A helical minibinder against a NifB/NifX family protein

We begin with an 81-residue minibinder of three helices, which lays its first helix across a NifB/NifX family molybdenum-iron cluster-binding protein from Sporomusaceae. Every structure and every change in binding here is predicted, not measured.

The target: MGQRVAVASSDGEQIDLHFGQAYQFYIYDLDDSGYSLVEVRKAAGLLTHNADEIARKTAVLQDCDALFAAKIGLGAIKQLAGQKIRIFETPFAMKAVLSKVVEKNILGGKG

The starting design: QKIIEVFRQRALSEVLKIMFELEMTGKPPPSRSEYYELIKEFMENFINDDELSEEERKILKKYAKELIREVLKKIVKLFLN

The two are predicted to dock like this:
């Protein structure tokens, strides 16, 4: 069974963007054997953390099961909690994080 | 009880972050008891976050022990087996 994830990254190498400041997301499909890039989605807008900006980013990620960003504020997490999207703060190399997620089946259900 | 689910997500994320930091620096992964202490510390810090309401704080305090044990069980299953 596959999952779709969004990664807040400026360069496609490091998970380096704060969710509130993220202007793009690398979208990956994950399965038992690995991960593959689907597209880079743009998230236009100013670097504000108001409810309208979060709603716009939420819509960009509506098909995603998880979000990986360098940092995300508790207010945004609480607003996103109703979306069934899982949220991870993982300021590391994208390959390392996605490989571990696949290897350990981290998205495979709730604890 | 959205704040409980928020705690679950944040705790797992925090433990994962610590694991990556250790792995990247060539250090051994945490033991079960070290994971337990990390989750406890995270709960203590999370409850004191200024962005929580008093209602949210009361809910977390009521279920704190259960939530810490639940998260630890998940972490052990994912990373120590």
């Amino acid at each position: 069974m596959g999952q779709r994830v969004a990664v807040a990254s400026s360069d496609g190498e490091q998970i380096d963007l704060h969710f509130g400041q993220a202007y793009q997301f690398y979208i990956y499909d994950l399965d038992d054997s690995g991960y593959s890039l689907v597209e880079v989605r743009k998230a236009a807008g100013l670097l504000t953390h108001n409810a309208d900006e979060i709603a716009r980013k939420t819509a960009v990620l509506q098909d995603c099961d998880a979000l990986f960003a360098a940092k995300i504020g508790l207010g945004a997490i609480k607003q996103l909690a109703g979306q069934k999207i899982r949220i991870f703060e993982t300021p590391f190399a994208m390959k390392a994080v996605l490989s571990k997620v696949v290897e350990k089946n981290i998205l495979g259900g709730k604890g | 009880q959205k704040i409980i689910e928020v705690f679950r997500q944040r705790a797992l994320s925090e433990v994962l972050k610590i694991m990556f930091e250790l792995e990247m620096t060539g250090k051994p992964p945490p033991s079960r008891s070290e994971y337990y202490e990390l989750i406890k510390e995270f709960m203590e810090n999370f409850i004191n976050d200024d962005e929580l309401s008093e209602e949210e704080r009361k809910i977390l305090k009521k279920y704190a022990k259960e939530l810490i044990r639940e998260v630890l069980k998940k972490i052990v299953k994912l990373f120590l087996n």

Along that helix, V6 and R10 meet the target's I77, L12 and L16 cover its F88, and F20, E21 and M24 surround its F92. The binder's R10 and K17 form salt bridges with target E89, as E23 does with target K100 and E56 with target K78. Each candidate mutates the best binder so far, which we call the template.

1. We start with K17R and F46N. K17 pairs with target E89 and lies against P91 and F92, while F46 touches target L74. Computed binding hardly moves, and the template stays. The arginine keeps only F92, the asparagine has no steady partner, and the binder's R10 also loses its bridge to E89. That suggests these salt bridges contribute little.

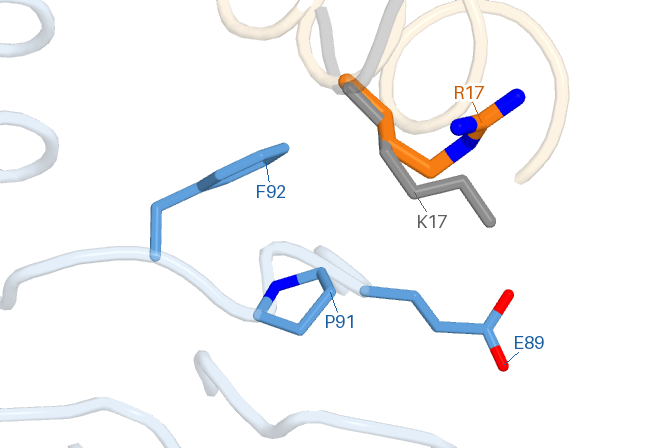
K17R beside target E89, P91 and F92, with the old side chain gray, the new one orange and target residues blue. Each close-up shows one of several predicted models, with close polar atoms joined by dashes; a bond that most other predictions lack is treated as absent in the text.

2. Next come F20W and F46W. F20 sits among target F92, A96, V97 and K100, and F46 rests on target L74. The modelled interface deteriorates. W20 reaches further across the target and W46 keeps L74, but the binder's D49 and L52 slip off that leucine. The bulky rings may disturb how the binder sits.

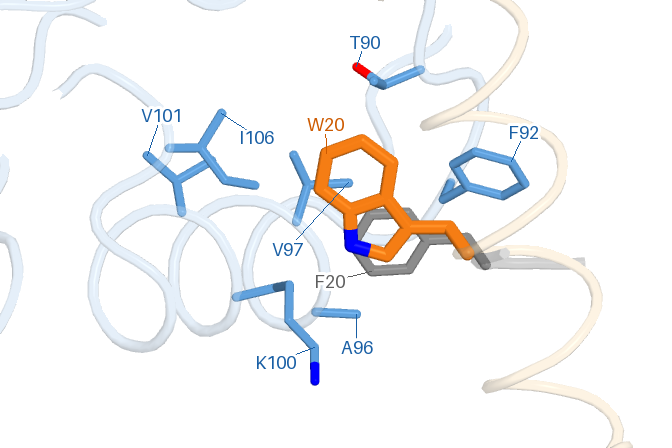
F20W among target T90, F92, A96, V97, K100, V101 and I106.

3. E21Y and E23Y replace a glutamate touching target F92 and another paired with target K100. The pair is predicted to weaken binding. Both tyrosines keep those neighbours, but Y23 is uncharged and can only lean on the lysine, so the lost salt bridge is a likely cause.

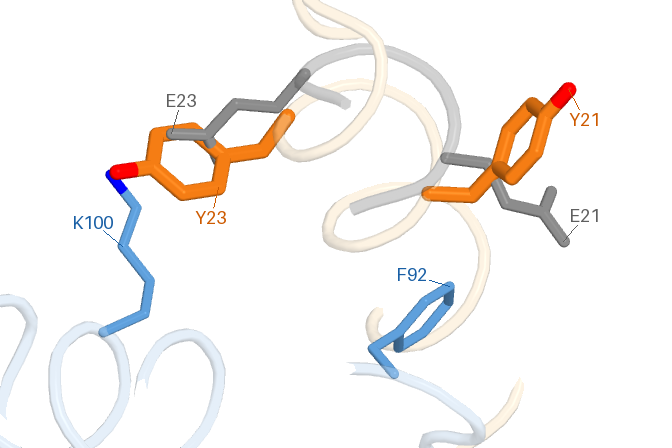
E21Y and E23Y with target F92 and K100.

4. Now take L16Y and E51G. L16 touches target F88 and I106; E51, in a loop, touches target L74 and hydrogen-bonds to G75 and K78. Computed binding stays level, so neither mutation is kept. The tyrosine has the leucine's partners, while the glycine retains only the backbone bond to K78. Gains and losses elsewhere may cancel.

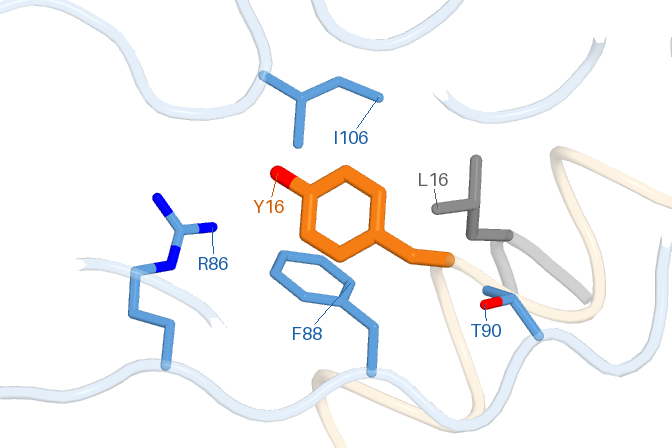
L16Y near target R86, F88, T90 and I106.

5. This candidate combines R8Y, at a position with no steady target contact, and F79Y, where the third helix meets target K104 and I106. Computed binding goes down. Y8 finds no partner, and Y79 loses I106. Perhaps a polar hydroxyl suits that hydrophobic spot poorly.

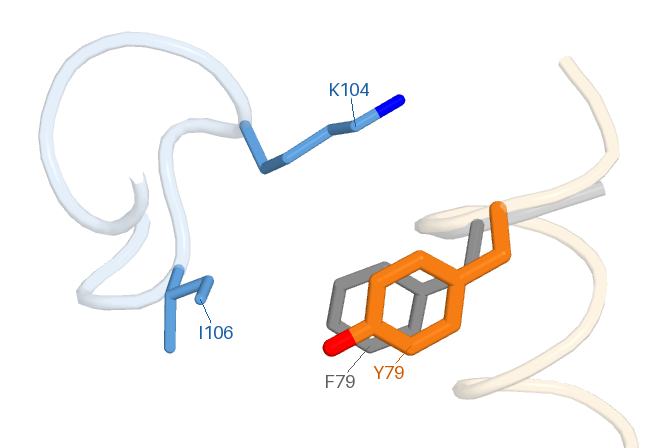
F79Y beside target K104 and I106.

6. Consider Q9R with D49M. Q9 grazes target I85, R86 and I87, and D49 lies against target L74. These mutations are predicted to diminish binding. The arginine hydrogen-bonds to the target backbone at L80, A81, Q83 and I85, and the methionine keeps L74. But the binder's loop loses contacts at E51 and L52, which may outweigh the new bonds.

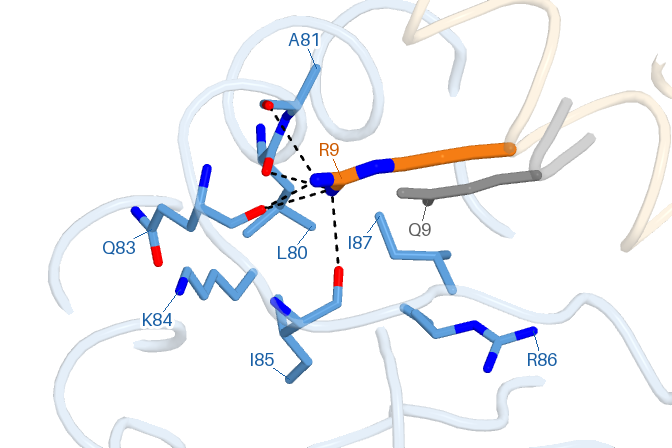
Q9R with target L80, A81 and Q83 through I87.

7. I3L and L78V alter the fringes, where I3 brushes target K78 and L78 brushes target K104, N105 and I106. The modelled interface deteriorates. L3 has no steady contact, and V78 no longer reaches N105. The bridges to target E89 also vanish, but candidate 1 tolerated that, so the contacts offer no clear explanation.

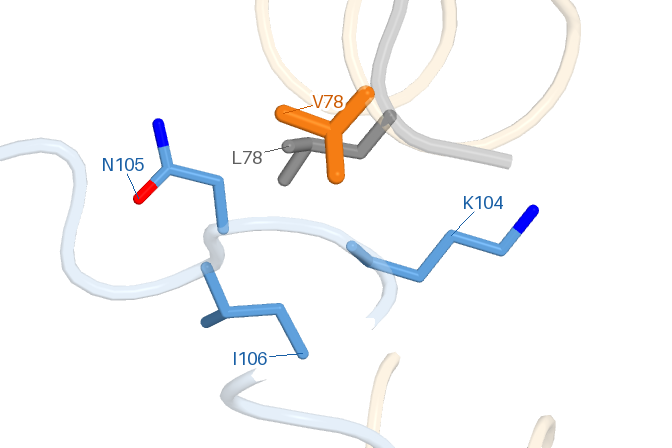
L78V near target K104, N105 and I106.

8. E56D shortens the side chain paired with target K78, and L78A trims the leucine skimming target K104 through I106. Computed binding goes down sharply. The aspartate keeps the salt bridge, the alanine only grazes K104, and the binder's F46 and D49 leave target L74. A shorter bridge might pull the binder out of position, though either mutation could be responsible.

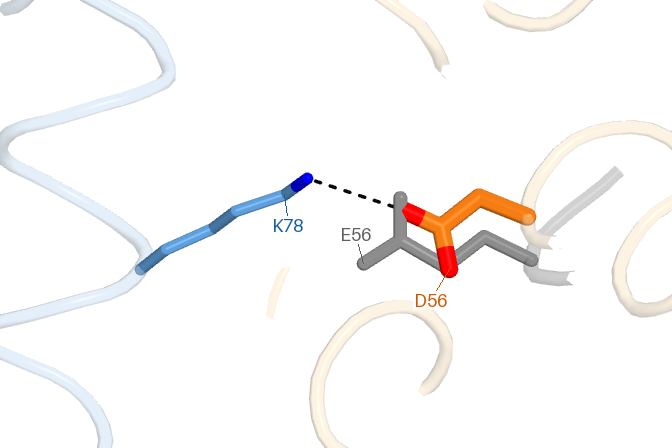
E56D opposite target K78.

9. Now we try K2L and L16F. K2 has no steady partner, and L16 sits on target F88 and I106. The modelled interface improves, and this becomes the template. L2 settles against target K78 and A81, while F16 reaches target T90, V97, K100, V101 and I106, a spread that tyrosine did not achieve. Added hydrophobic burial probably helps, though we cannot divide the credit.

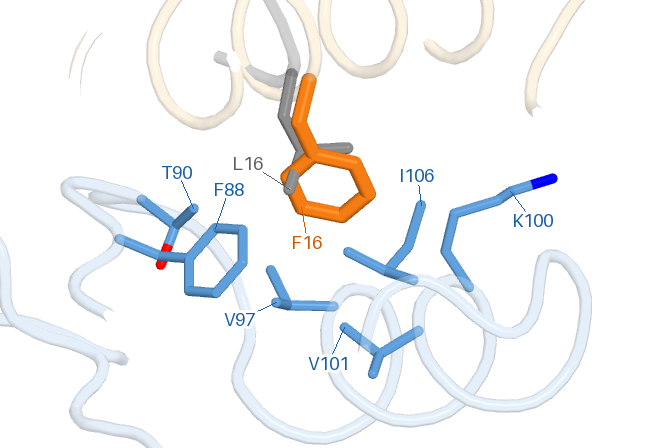
L16F among target F88, T90, V97, K100, V101 and I106.

10. On the new template, E23A replaces the partner of target K100, and L52M changes a loop residue now just brushing target L74. The combination is predicted to weaken binding. M52 stays as marginal as the leucine, while A23 loses contact. Together with candidate 3, this suggests that the negative charge at position 23 matters.

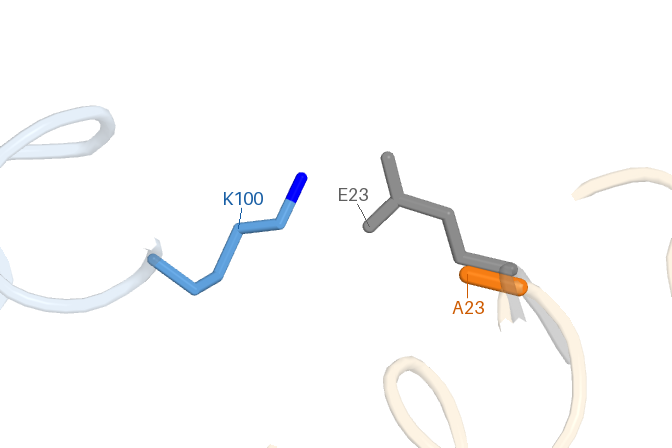
E23A opposite target K100.

11. L12F and F20L exchange side chains along the first helix. In this template L12 only grazes target R86, while F20 contacts target F92, A96, V97 and K100. Computed binding goes up greatly, and we carry both forward. F12 covers target F88 and I106, L20 keeps F92 and K100, and the binder's F16 gains F88. Plausibly, aromatic bulk fits best around F88, with the smaller leucine letting the helix settle.

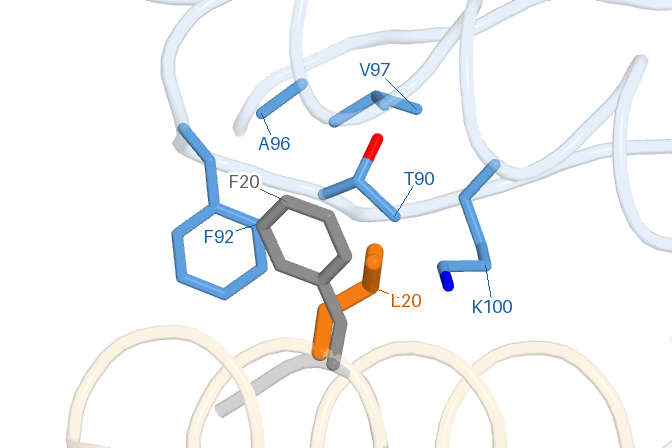
F20L with target T90, F92, A96, V97 and K100.

12. Next are F12G and M24F, changing the ring on target F88 and I106 and the methionine on target F92. The modelled interface deteriorates badly. F24 keeps F92 and adds target A96, but G12 makes no steady contact. Glycine removes the ring's packing and tends to destabilize helices, making it the likelier cause.

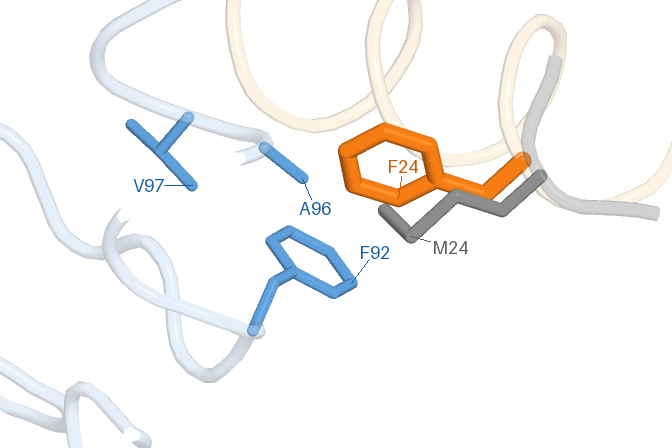
M24F beside target F92, A96 and V97.

13. E5F changes a residue that skims target A81, and F12Y adds a hydroxyl to the ring on target F88 and I106. Together they are predicted to diminish binding severely. F5 rests on A81, but the binder's L2 loses that contact, and Y12 has no steady partner. Burying the hydroxyl may be too costly, and F5 may also crowd L2.

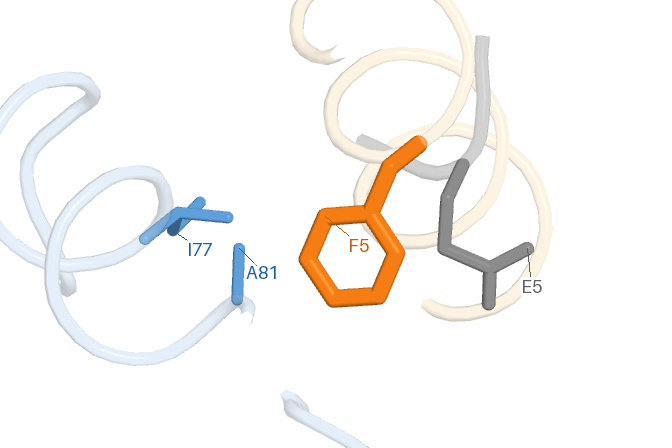
E5F near target I77 and A81.

14. With L2W and E51I, we change the leucine on target K78 and A81 and the glutamate on target L74. Computed binding goes down steeply. I51 keeps L74, but W2 holds only K78, and the binder's Q9 and S13 lose packing on the target strand at R86 and I87. An oversized ring may lever this end of the helix away.

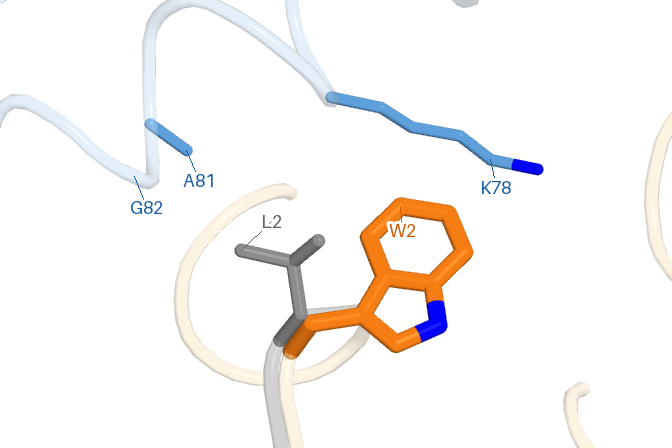
L2W with target K78, A81 and G82.

15. K73E and K77F replace third-helix lysines that have no lasting contact with the target. The modelled interface is essentially unchanged, and we keep the template. Neither new side chain finds a partner, which probably explains why even a charge reversal goes unnoticed.

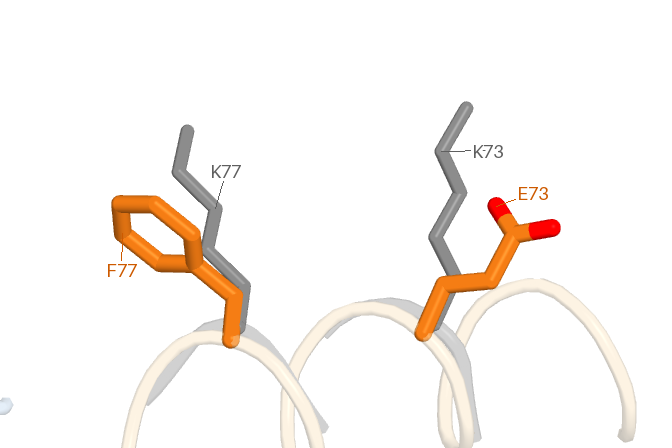
K73E and K77F, with no target residue close enough to draw.

16. Here K77F comes with L22H, on the first helix; neither original residue engages the target steadily. Computed binding holds level, and the template stands. The histidine and phenylalanine form no lasting contacts either, so their polarity seems to matter little to the interface.

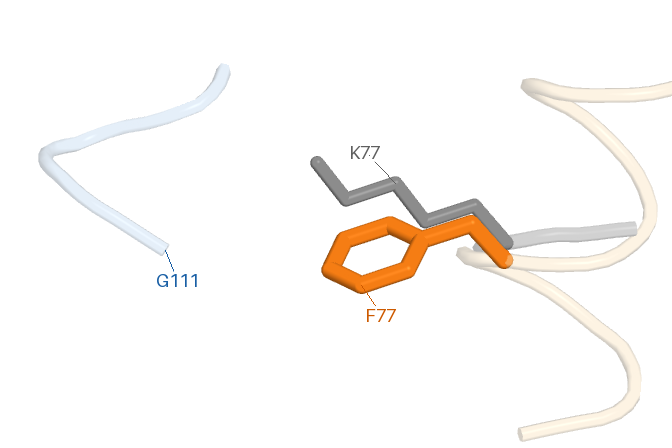
K77F with target G111.

17. This candidate pairs K77F with T25K, where the threonine likewise lacks a steady target partner. No appreciable change in binding is predicted, and neither mutation is adopted. Both replacements remain outside the interface, where an added charge or ring presumably has nothing to work with.

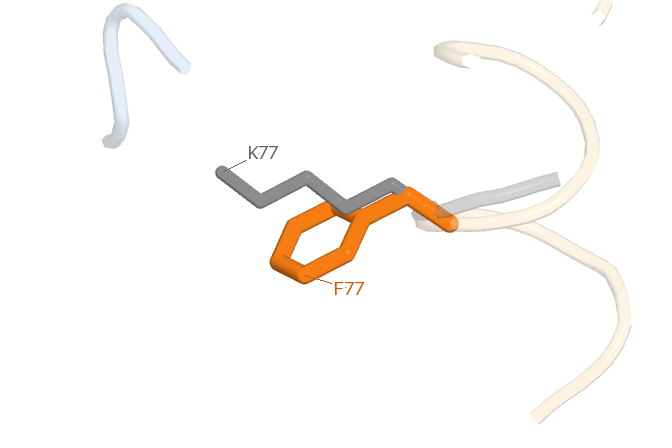
K77F, with no target residue within drawing distance.

18. Now R10I and L78H. R10 lies on target I77 and pairs with E89, while L78 skims target K104 through I106. Computed binding is about the same, so the template remains. I10 trades the salt bridge for packing on target I87 as well as I77. H78 touches I106 and hydrogen-bonds to the backbone of K104 and N105. These gains may simply balance what is lost.

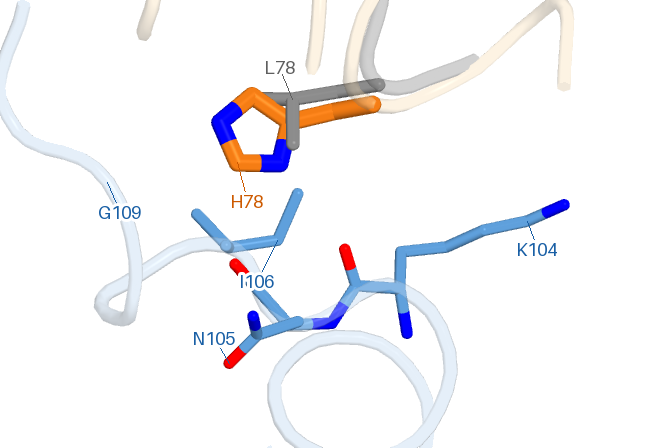
L78H beside target K104, N105, I106 and G109.

19. K17H changes the lysine lying on target P91 and F92, and E37S a second-helix residue with no steady contact. The modelled interface neither improves nor deteriorates appreciably, and we retain the template. H17 keeps those neighbours and hydrogen-bonds to the backbone of target E89, while S37 stays uninvolved. The new bond may only repay the cost of displacing water.

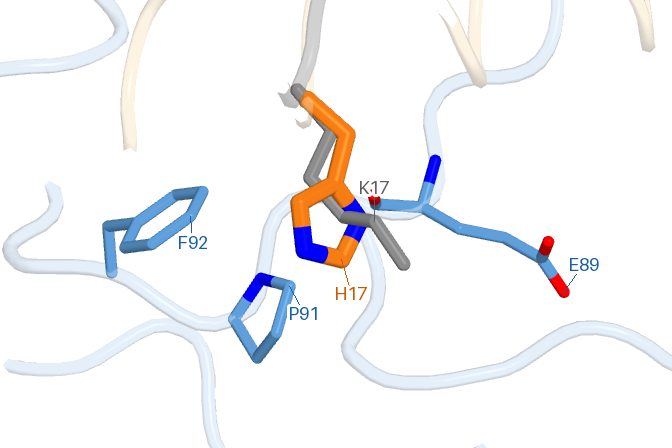
K17H with target E89, P91 and F92.

The best design overall is candidate 11, carrying K2L, L12F, L16F and F20L, and its computed binding is far stronger than that of the starting design.

Its sequence: QLIIEVFRQRAFSEVFKIMLELEMTGKPPPSRSEYYELIKEFMENFINDDELSEEERKILKKYAKELIREVLKKIVKLFLN

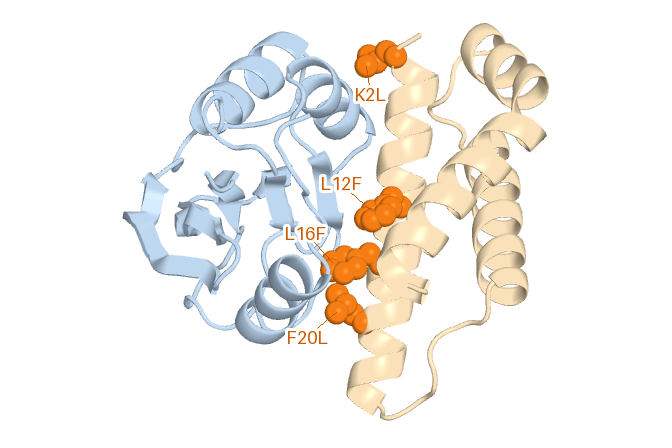
The final complex, with the target pale blue, the binder pale orange and side chains that differ from the start as orange spheres.

So what does this target want? The predictions favor a helix with a well-fitted hydrophobic face. At its centre are phenylalanines at binder positions 12 and 16, both against target F88 and I106. Flanking them are leucines at position 2, on target K78 and A81, and position 20, on target F92 and K100. These arrived in pairs, so their individual contributions remain inferences.

Around that core, the favored design keeps Q9 and S13 hydrogen-bonded to the target backbone at I87 and E89, glutamates at 23 and 56 facing target K100 and K78, and F79 on target I106. The salt bridges to target E89 look dispensable, and mutations away from the interface bring no predicted gain.

The predictions disfavor candidates with glycine or tyrosine at binder position 12, tryptophan at 2 or 20, an uncharged residue at 23, tyrosine at 79, or shorter side chains at 56 and 78. Throughout, they appear to reward side chains of the right size and polarity more than extra hydrogen bonds or sheer bulk.